# Substitutions in an antibody Fv against an EfeO-type cupredoxin-like domain-containing protein

Target, an EfeO-type cupredoxin-like domain-containing protein: MSKFLRASLLMLSLGVVMPAFAGLPSYDLELKDGALNPSTLEVKAGERFKLNLHNTGKGPVEFESQRLRQEKVLAPGAKSFVVIPPLKKGEYEFFDEFHLPDAKGKIIVQ

Starting Fv, with VH and VL each numbered sequentially: VH: EVTLKESGPALVKPTQTLTLTCTFSGFSLNLPQMGVGWIRQPPGKALEWLANIRYNDRKSYNPSLKNRLTISKDTSKNQVVLTMTNMDPVDTATYYCARKDRKLLDVWGQGTMVTVSS VL: DIQMTQSPSSLSASVGDRVTITCLASEDVNLGLAWYQQKPGKAPKLLIYAASFLQSGVPSRFSGSGSGTDYTLTISSLQPEDFATYYCQQDLFNTLTFGGGTKVEIK

Here is the predicted structure of the unmutated complex.
Amino acid sequence: MSKFLRASLLMLSLGVVMPAFAGLPSYDLELKDGALNPSTLEVKAGERFKLNLHNTGKGPVEFESQRLRQEKVLAPGAKSFVVIPPLKKGEYEFFDEFHLPDAKGKIIVQ
Amino acid sequence: EVTLKESGPALVKPTQTLTLTCTFSGFSLNLPQMGVGWIRQPPGKALEWLANIRYNDRKSYNPSLKNRLTISKDTSKNQVVLTMTNMDPVDTATYYCARKDRKLLDVWGQGTMVTVSS
Amino acid sequence: DIQMTQSPSSLSASVGDRVTITCLASEDVNLGLAWYQQKPGKAPKLLIYAASFLQSGVPSRFSGSGSGTDYTLTISSLQPEDFATYYCQQDLFNTLTFGGGTKVEIK
Repeated sequence: MSKFLRASLLMLSLGVVMPAFAGLPSYDLELKDGALNPSTLEVKAGERFKLNLHNTGKGPVEFESQRLRQEKVLAPGAKSFVVIPPLKKGEYEFFDEFHLPDAKGKIIVQ
Repeated sequence: EVTLKESGPALVKPTQTLTLTCTFSGFSLNLPQMGVGWIRQPPGKALEWLANIRYNDRKSYNPSLKNRLTISKDTSKNQVVLTMTNMDPVDTATYYCARKDRKLLDVWGQGTMVTVSS
Repeated sequence: DIQMTQSPSSLSASVGDRVTITCLASEDVNLGLAWYQQKPGKAPKLLIYAASFLQSGVPSRFSGSGSGTDYTLTISSLQPEDFATYYCQQDLFNTLTFGGGTKVEIK
């Protein structure tokens, strides 16, 4: 998914539009049977970004955040993504409820 | 062995406040994955979720009933309490509490019937 | 509010039949869907979570499928003990909504 978006950005360079259409900053999150990689993600305040999700485990996993109003369940092997609107500085917790208490992470916005 | 048991009045008059207690054993609300939910079922009708409470006192309520419901816990007594104000005959139902283990309502109490009538 | 519409509201079938029950959510519930079985006078019993995963101890004749707004519970070969009412339930953002139920009667 994220690789397709980057390729799409290159295709937009046909000279009719804005000089550079930079793609959204893109980050990857692997969810594997309770492991979250990375468990801490740093992003810039005020900047929209794409978070790519990949369940590499054997059971269901979840990306959930109350502050971000996001909740996605992923079947084994599934890939998905969420687009996060610009955020104010702060910490935004996320978790995989299927694998609590250990499966917790945060997005640090600064 | 996980068990939950609902207790409270069998009969409530209209406008009164219903207080129900869920007493449980075999698990603790001090564990981050644990919670307790309340669900009701009018005779012959569908299940209706009322409220949840989590280990960290995080609460959620059925939006259509939010102004009438309060959920609280006493972790040291293994109890969760539901209060529902301004009872009406349409609130006549069997009331269940259930363990919410992560996302799952996996163990339910037997239920307690509450009748609301004059 | 996410609304869950189950169909049919009731059905009759013979032992050995394949039974299909559907659940339509008013918005995408992202596989956050469970199925429950309730027998008369008893509390509900969890059958399926995350749309397609069987709870421990549930017979393999039960299966769940679907995504987005459309979900299905299937009983591949109906048994006499499967006489019950079945409910779907979504749990997005720790806010639960049950479907209206499907009563399965054995001929």

All structures and outcomes here were predicted by a model, and none was checked by experiment.

## Candidate 1: VH P32E + VH Q33H

Both substitutions lay in CDR-H1, where VH P32 rested against target P101 and VH Q33 against target L100. Built from the starting design, this candidate was predicted to be the stronger binder and became the best design so far.

VH E32 formed a salt bridge with target K104, while VH H33 kept the L100 contact. The new charge pair was the likelier source of the gain, although neither substitution was tried alone.

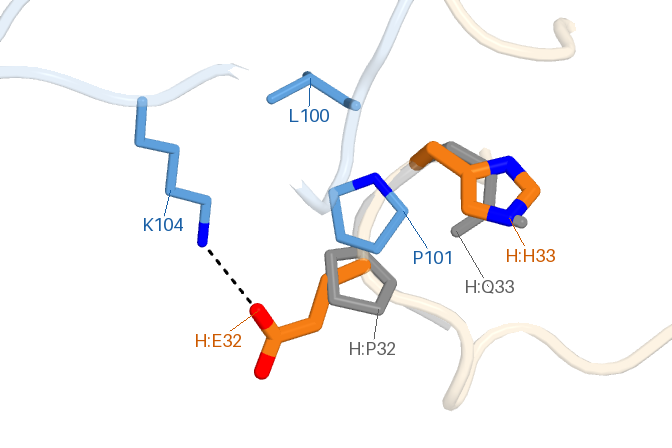
VH P32E + VH Q33H near target L100, P101 and K104, with old side chains in gray, new ones in orange and target residues in blue. Throughout, dashed lines are the polar contacts of just the one model drawn; some don't hold up in repeat predictions, and the text doesn't count them.

## Candidate 2: VL N30D + VL G32K

In CDR-L1, VL N30 lay against target K72 and hydrogen-bonded to the backbone of E71 and V73. VL G32 only grazed V73. Assessed against the target, the pair gave a computed gain in affinity and was carried forward.

VL D30 kept contact with target K72 and the V73 backbone. VL K32 lay along target E71 and V73, making a salt bridge and a backbone hydrogen bond with E71. Elsewhere, VH K103 gained a salt bridge with target E64, VL L92 eased away from target E71, and acidic VL D91 no longer sat close to that glutamate. Better charge matching around E71 probably helped.

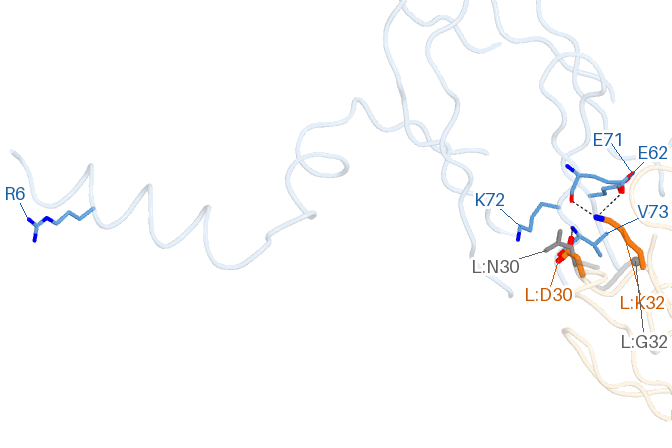
VL N30D + VL G32K beside target E71, K72 and V73.

## Candidate 3: VH K103Y + VL L31W

VH K103, in CDR-H3, formed salt bridges with target E62, E64, E71 and E97 and leaned on F98. VL L31, in CDR-L1, touched target V73. The predicted outcome was a large loss of affinity, and the pair was dropped.

The model could not place this binder reliably, so its contacts were unknown. Removing a positive charge from an acidic cluster was a plausible cause, but the bulky tryptophan may also have contributed.

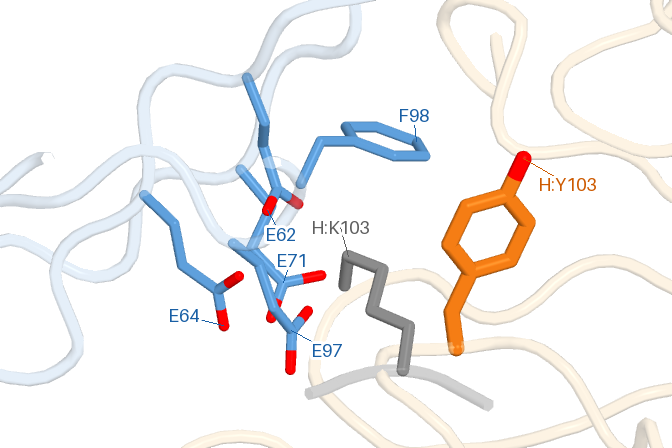
VH K103Y with target E62, E64, E71, E97 and F98.

## Candidate 4: VH R102Y + VL Y49M

VH R102, also in CDR-H3, pressed against target E97 and F98 and hydrogen-bonded to the L100 backbone. The framework residue VL Y49 only brushed target P60 and F98. The model suggested that the pair greatly hindered recognition of the target, so neither substitution was kept.

No dependable structure emerged. Tyrosine lacks arginine's charge and flexible reach, which may have mattered, but this candidate could not separate the two changes.

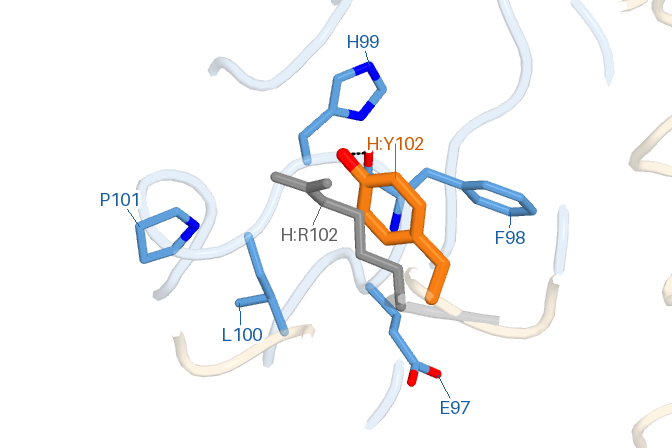
VH R102Y with the target stretch from E97 to P101.

## Candidate 5: VL L92S

VL L92, in CDR-L3, made only marginal contact with target E71. With serine there, the binder's hold on the target was expected to tighten, and the substitution joined the best design so far.

VL S92 was just as peripheral, and VH K103 lost its salt bridge with target E64. The contacts did not explain the gain.

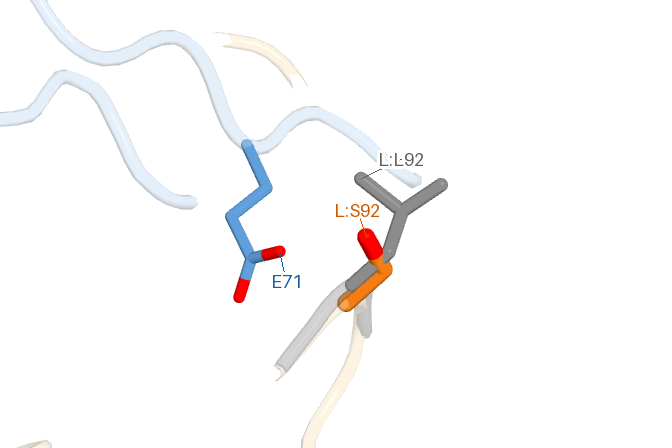
VL L92S near target E71.

## Candidate 6: VL F53Y

VL F53, in CDR-L2, sat against the target loop residues G59, P60 and P76. Made from the best design so far, the tyrosine variant was modelled as the weaker binder, so phenylalanine stayed.

VL Y53 retained only the P60 contact, although VH K103 regained its bridge to target E64. Glycine and proline offer no side-chain partner for a hydroxyl, so the added polar group may have shifted the ring off this patch.

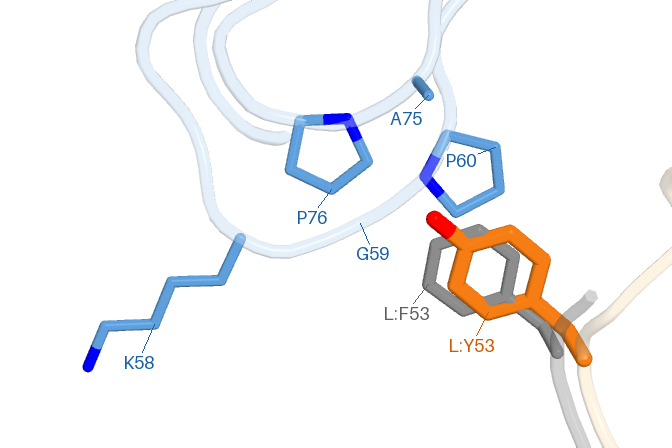
VL F53Y with target K58, G59, P60, A75 and P76.

## Candidate 7: VL A50E + VL S92Y

VL A50, in CDR-L2, was tucked against target P60 and F98, while VL S92 skimmed target E71. This candidate showed a large loss in computed affinity and was set aside.

Its position on the target was uncertain. Glutamate probably suited the nonpolar site poorly, being larger than alanine and costly to strip of water, though the tyrosine could not be ruled out.

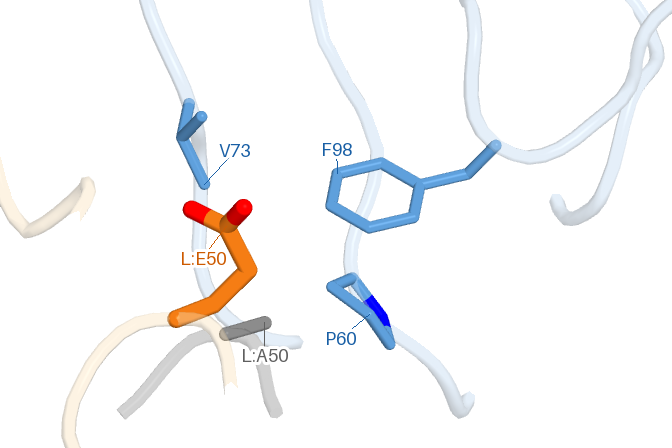
VL A50E with target P60, V73 and F98.

## Candidate 8: VH R54H + VH K103Y

VH R54, in CDR-H2, made a salt bridge with target E97, and VH K103 paired with target E62, E71 and E97. For this combination, the prediction was a steep fall in affinity, and both original residues remained.

The model gave no trustworthy binding arrangement. Histidine is mostly uncharged at neutral pH, so the pair likely withdrew two positive charges from an acidic surface. Each substitution's share was unknown.

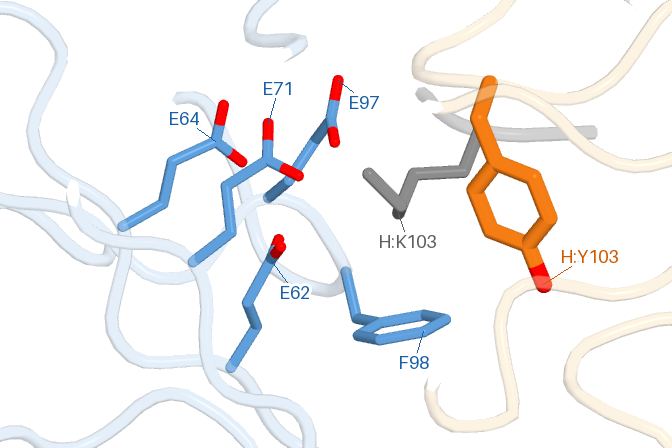
VH K103Y shown with target F98 and the glutamates E62, E64, E71 and E97.

## Candidate 9: VL D30N + VL K32G

These substitutions restored the starting CDR-L1. VL D30 had contacted target K72 and V73, and VL K32 had engaged E71 and V73. According to the model, the reversal strongly impaired recognition, and it was discarded.

VL N30 still contacted K72 and V73, but VL G32 could not reach E71. VL D91 again sat near that like charge, and VL F93 lost its packing against target R69, Q70 and E71. This supported the charge-matching explanation for candidate 2, without isolating the lysine.

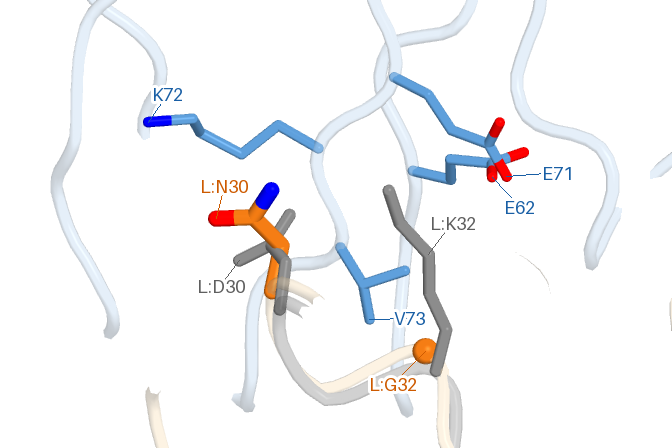
VL D30N + VL K32G with target E62, E71, K72 and V73.

## Candidate 10: VH H33F + VL S92G

VH H33 rested on target L100, and VL S92 lay at the fringe of target E71. With both substitutions present, the binder's grip was predicted to loosen, so neither was adopted.

VH F33 still touched L100, VL G92 remained marginal, and VL Y49 settled against target F98. These contacts offered no clear reason for the loss.

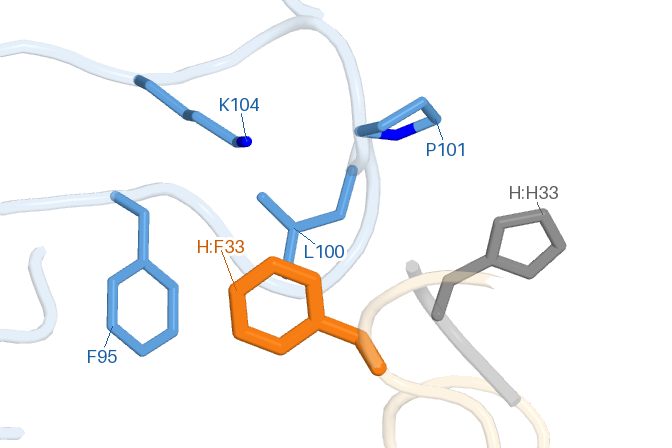
VH H33F near target F95, L100, P101 and K104.

## Candidate 11: VH E32G + VH R102K

VH E32 paired with target K104, while VH R102 contacted target E97, F98 and the L100 backbone. Compared with the best design so far, this variant was predicted to bind more weakly and was not kept.

VH G32 lost the salt bridge and hardly reached target P101. VH K102 kept only the F98 contact, while VH K103 gained a bridge to target E64. Either substitution could have caused the decline. Lysine preserved arginine's charge without reproducing its contacts.

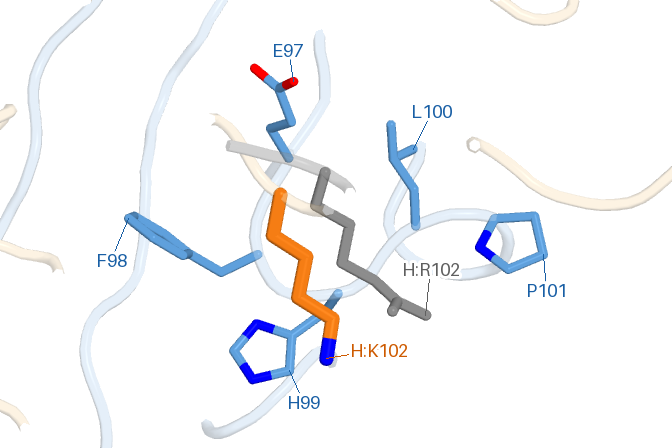
VH R102K beside target E97, F98, H99, L100 and P101.

## Candidate 12: VH H33Q + VL S92I

VH H33 lay against target L100, and VL S92 scarcely met target E71. Evaluated against the target, the pair left computed affinity about the same, and the best design so far stood.

The new residues made the same contacts as the old. VH E32 added contact with target P101, and VH K103 a bridge to E64. Unless opposing effects cancelled, neither histidine nor serine was essential, which argued against a simple rule that VL position 92 had to be small or polar.

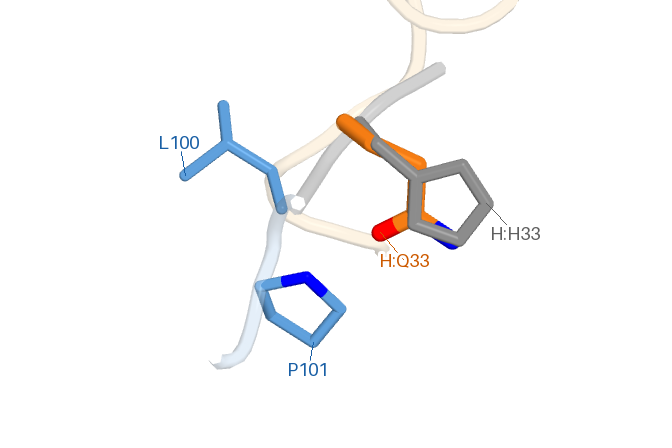
VH H33Q next to target L100 and P101.

## Candidate 13: VH R102Y

Here VH R102, which lay on target E97 and F98 and bonded to the L100 backbone, was replaced alone. The predicted result was a large drop in affinity, so arginine was retained.

VH Y102 still touched E97 and F98 but lacked the hydrogen bond, and neighbouring VH K103 lost its packing against both. Arginine thus seemed to supply charge, anchor the loop and help seat the lysine. This substitution alone could have accounted for candidate 4, leaving the effect of VL Y49M unresolved.

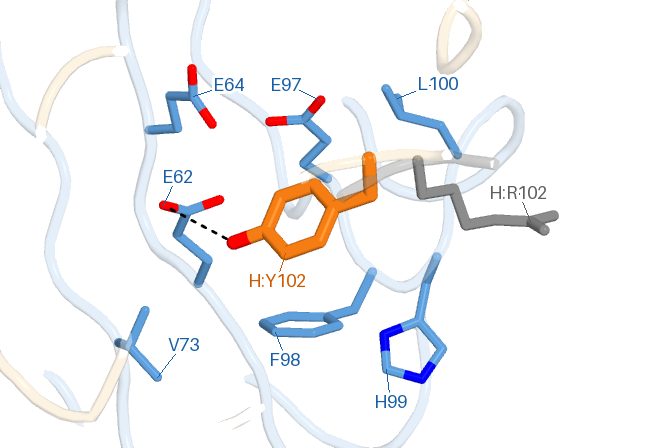
VH R102Y with target residues including E97, F98, H99 and L100.

## Candidate 14: VH K103T

VH K103 bridged target E62, E71 and E97 and lay against F98. Modelling suggested that threonine here severely weakened recognition, and it was not carried forward.

VH T103 touched only E97 and made no salt bridges. VL K32 gained a bridge to target E62 but lost its hydrogen bond to the E71 backbone. New contacts from VH H33 to target P101 and from VH R102 to the F98 backbone apparently could not make up for a long, charged side chain.

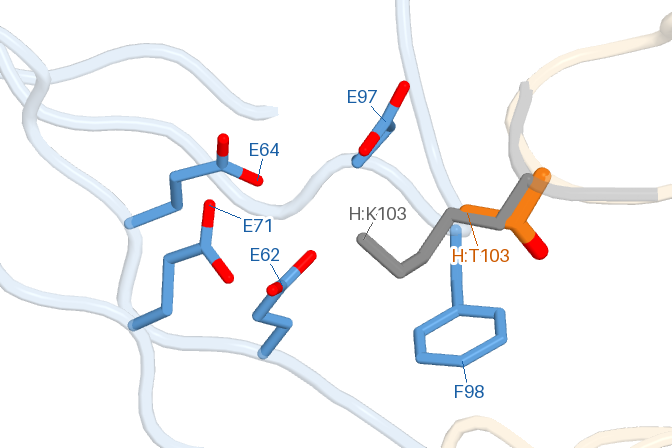
VH K103T among target E62, E64, E71, E97 and F98.

## Candidate 15: VH K103N

Asparagine replaced the same lysine, the partner of target E62, E71, E97 and F98. With this substitution, the binder's hold was expected to loosen greatly, and lysine stayed.

VH N103 contacted only E97. VL F93 lost contact with target R69 and Q70, while VL Y49 gained contact with F98. As with threonine, polarity seemed insufficient without lysine's charge and length.

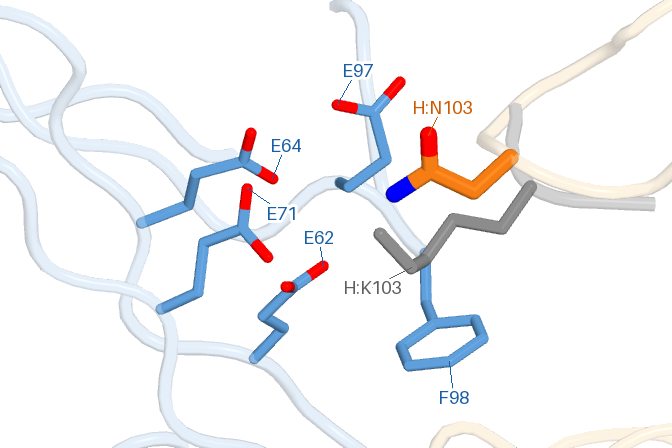
VH K103N among target E62, E64, E71, E97 and F98.

## The final design and what this target wants

The best design overall was candidate 5, carrying VH P32E + VH Q33H + VL N30D + VL G32K + VL L92S. It was predicted to bind far better than the starting design, with a confidently modelled interface.

Final sequence: VH: EVTLKESGPALVKPTQTLTLTCTFSGFSLNLEHMGVGWIRQPPGKALEWLANIRYNDRKSYNPSLKNRLTISKDTSKNQVVLTMTNMDPVDTATYYCARKDRKLLDVWGQGTMVTVSS VL: DIQMTQSPSSLSASVGDRVTITCLASEDVDLKLAWYQQKPGKAPKLLIYAASFLQSGVPSRFSGSGSGTDYTLTISSLQPEDFATYYCQQDSFNTLTFGGGTKVEIK

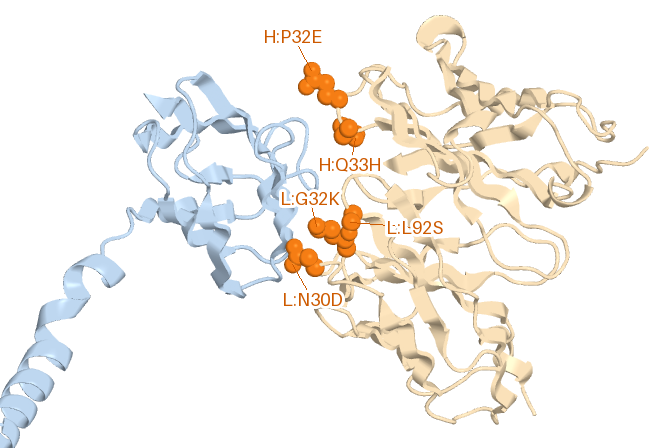
The whole final complex, with the target in pale blue, the binder in pale orange and side chains that differ from the start as orange spheres.

Above all, the predictions favored long, positively charged side chains facing the target's glutamates. Single substitutions gave the clearest support to VH K103, among target E62, E71 and E97, and to VH R102, against E97, F98 and the L100 backbone. Paired substitutions supported VL K32 at target E71, together with VL D30, and an acidic VH E32 opposite target K104. VH R54 also bridged to E97, though it was never varied alone.

Around this charged core, the predictions favored nonpolar contacts: phenylalanine at VL 53 against target G59, P60 and P76, and probably a small residue at VL 50 against P60 and F98. VL L31 and VL F93 added packing along the target strand from R69 to V73. VH 33 and VL 92 allowed some variation but showed no simple preference.

The changes the model disfavored were neutral replacements for the basic CDR-H3 residues, a return to the starting CDR-L1, a hydroxyl on the VL 53 ring and, less certainly, an acid at VL 50.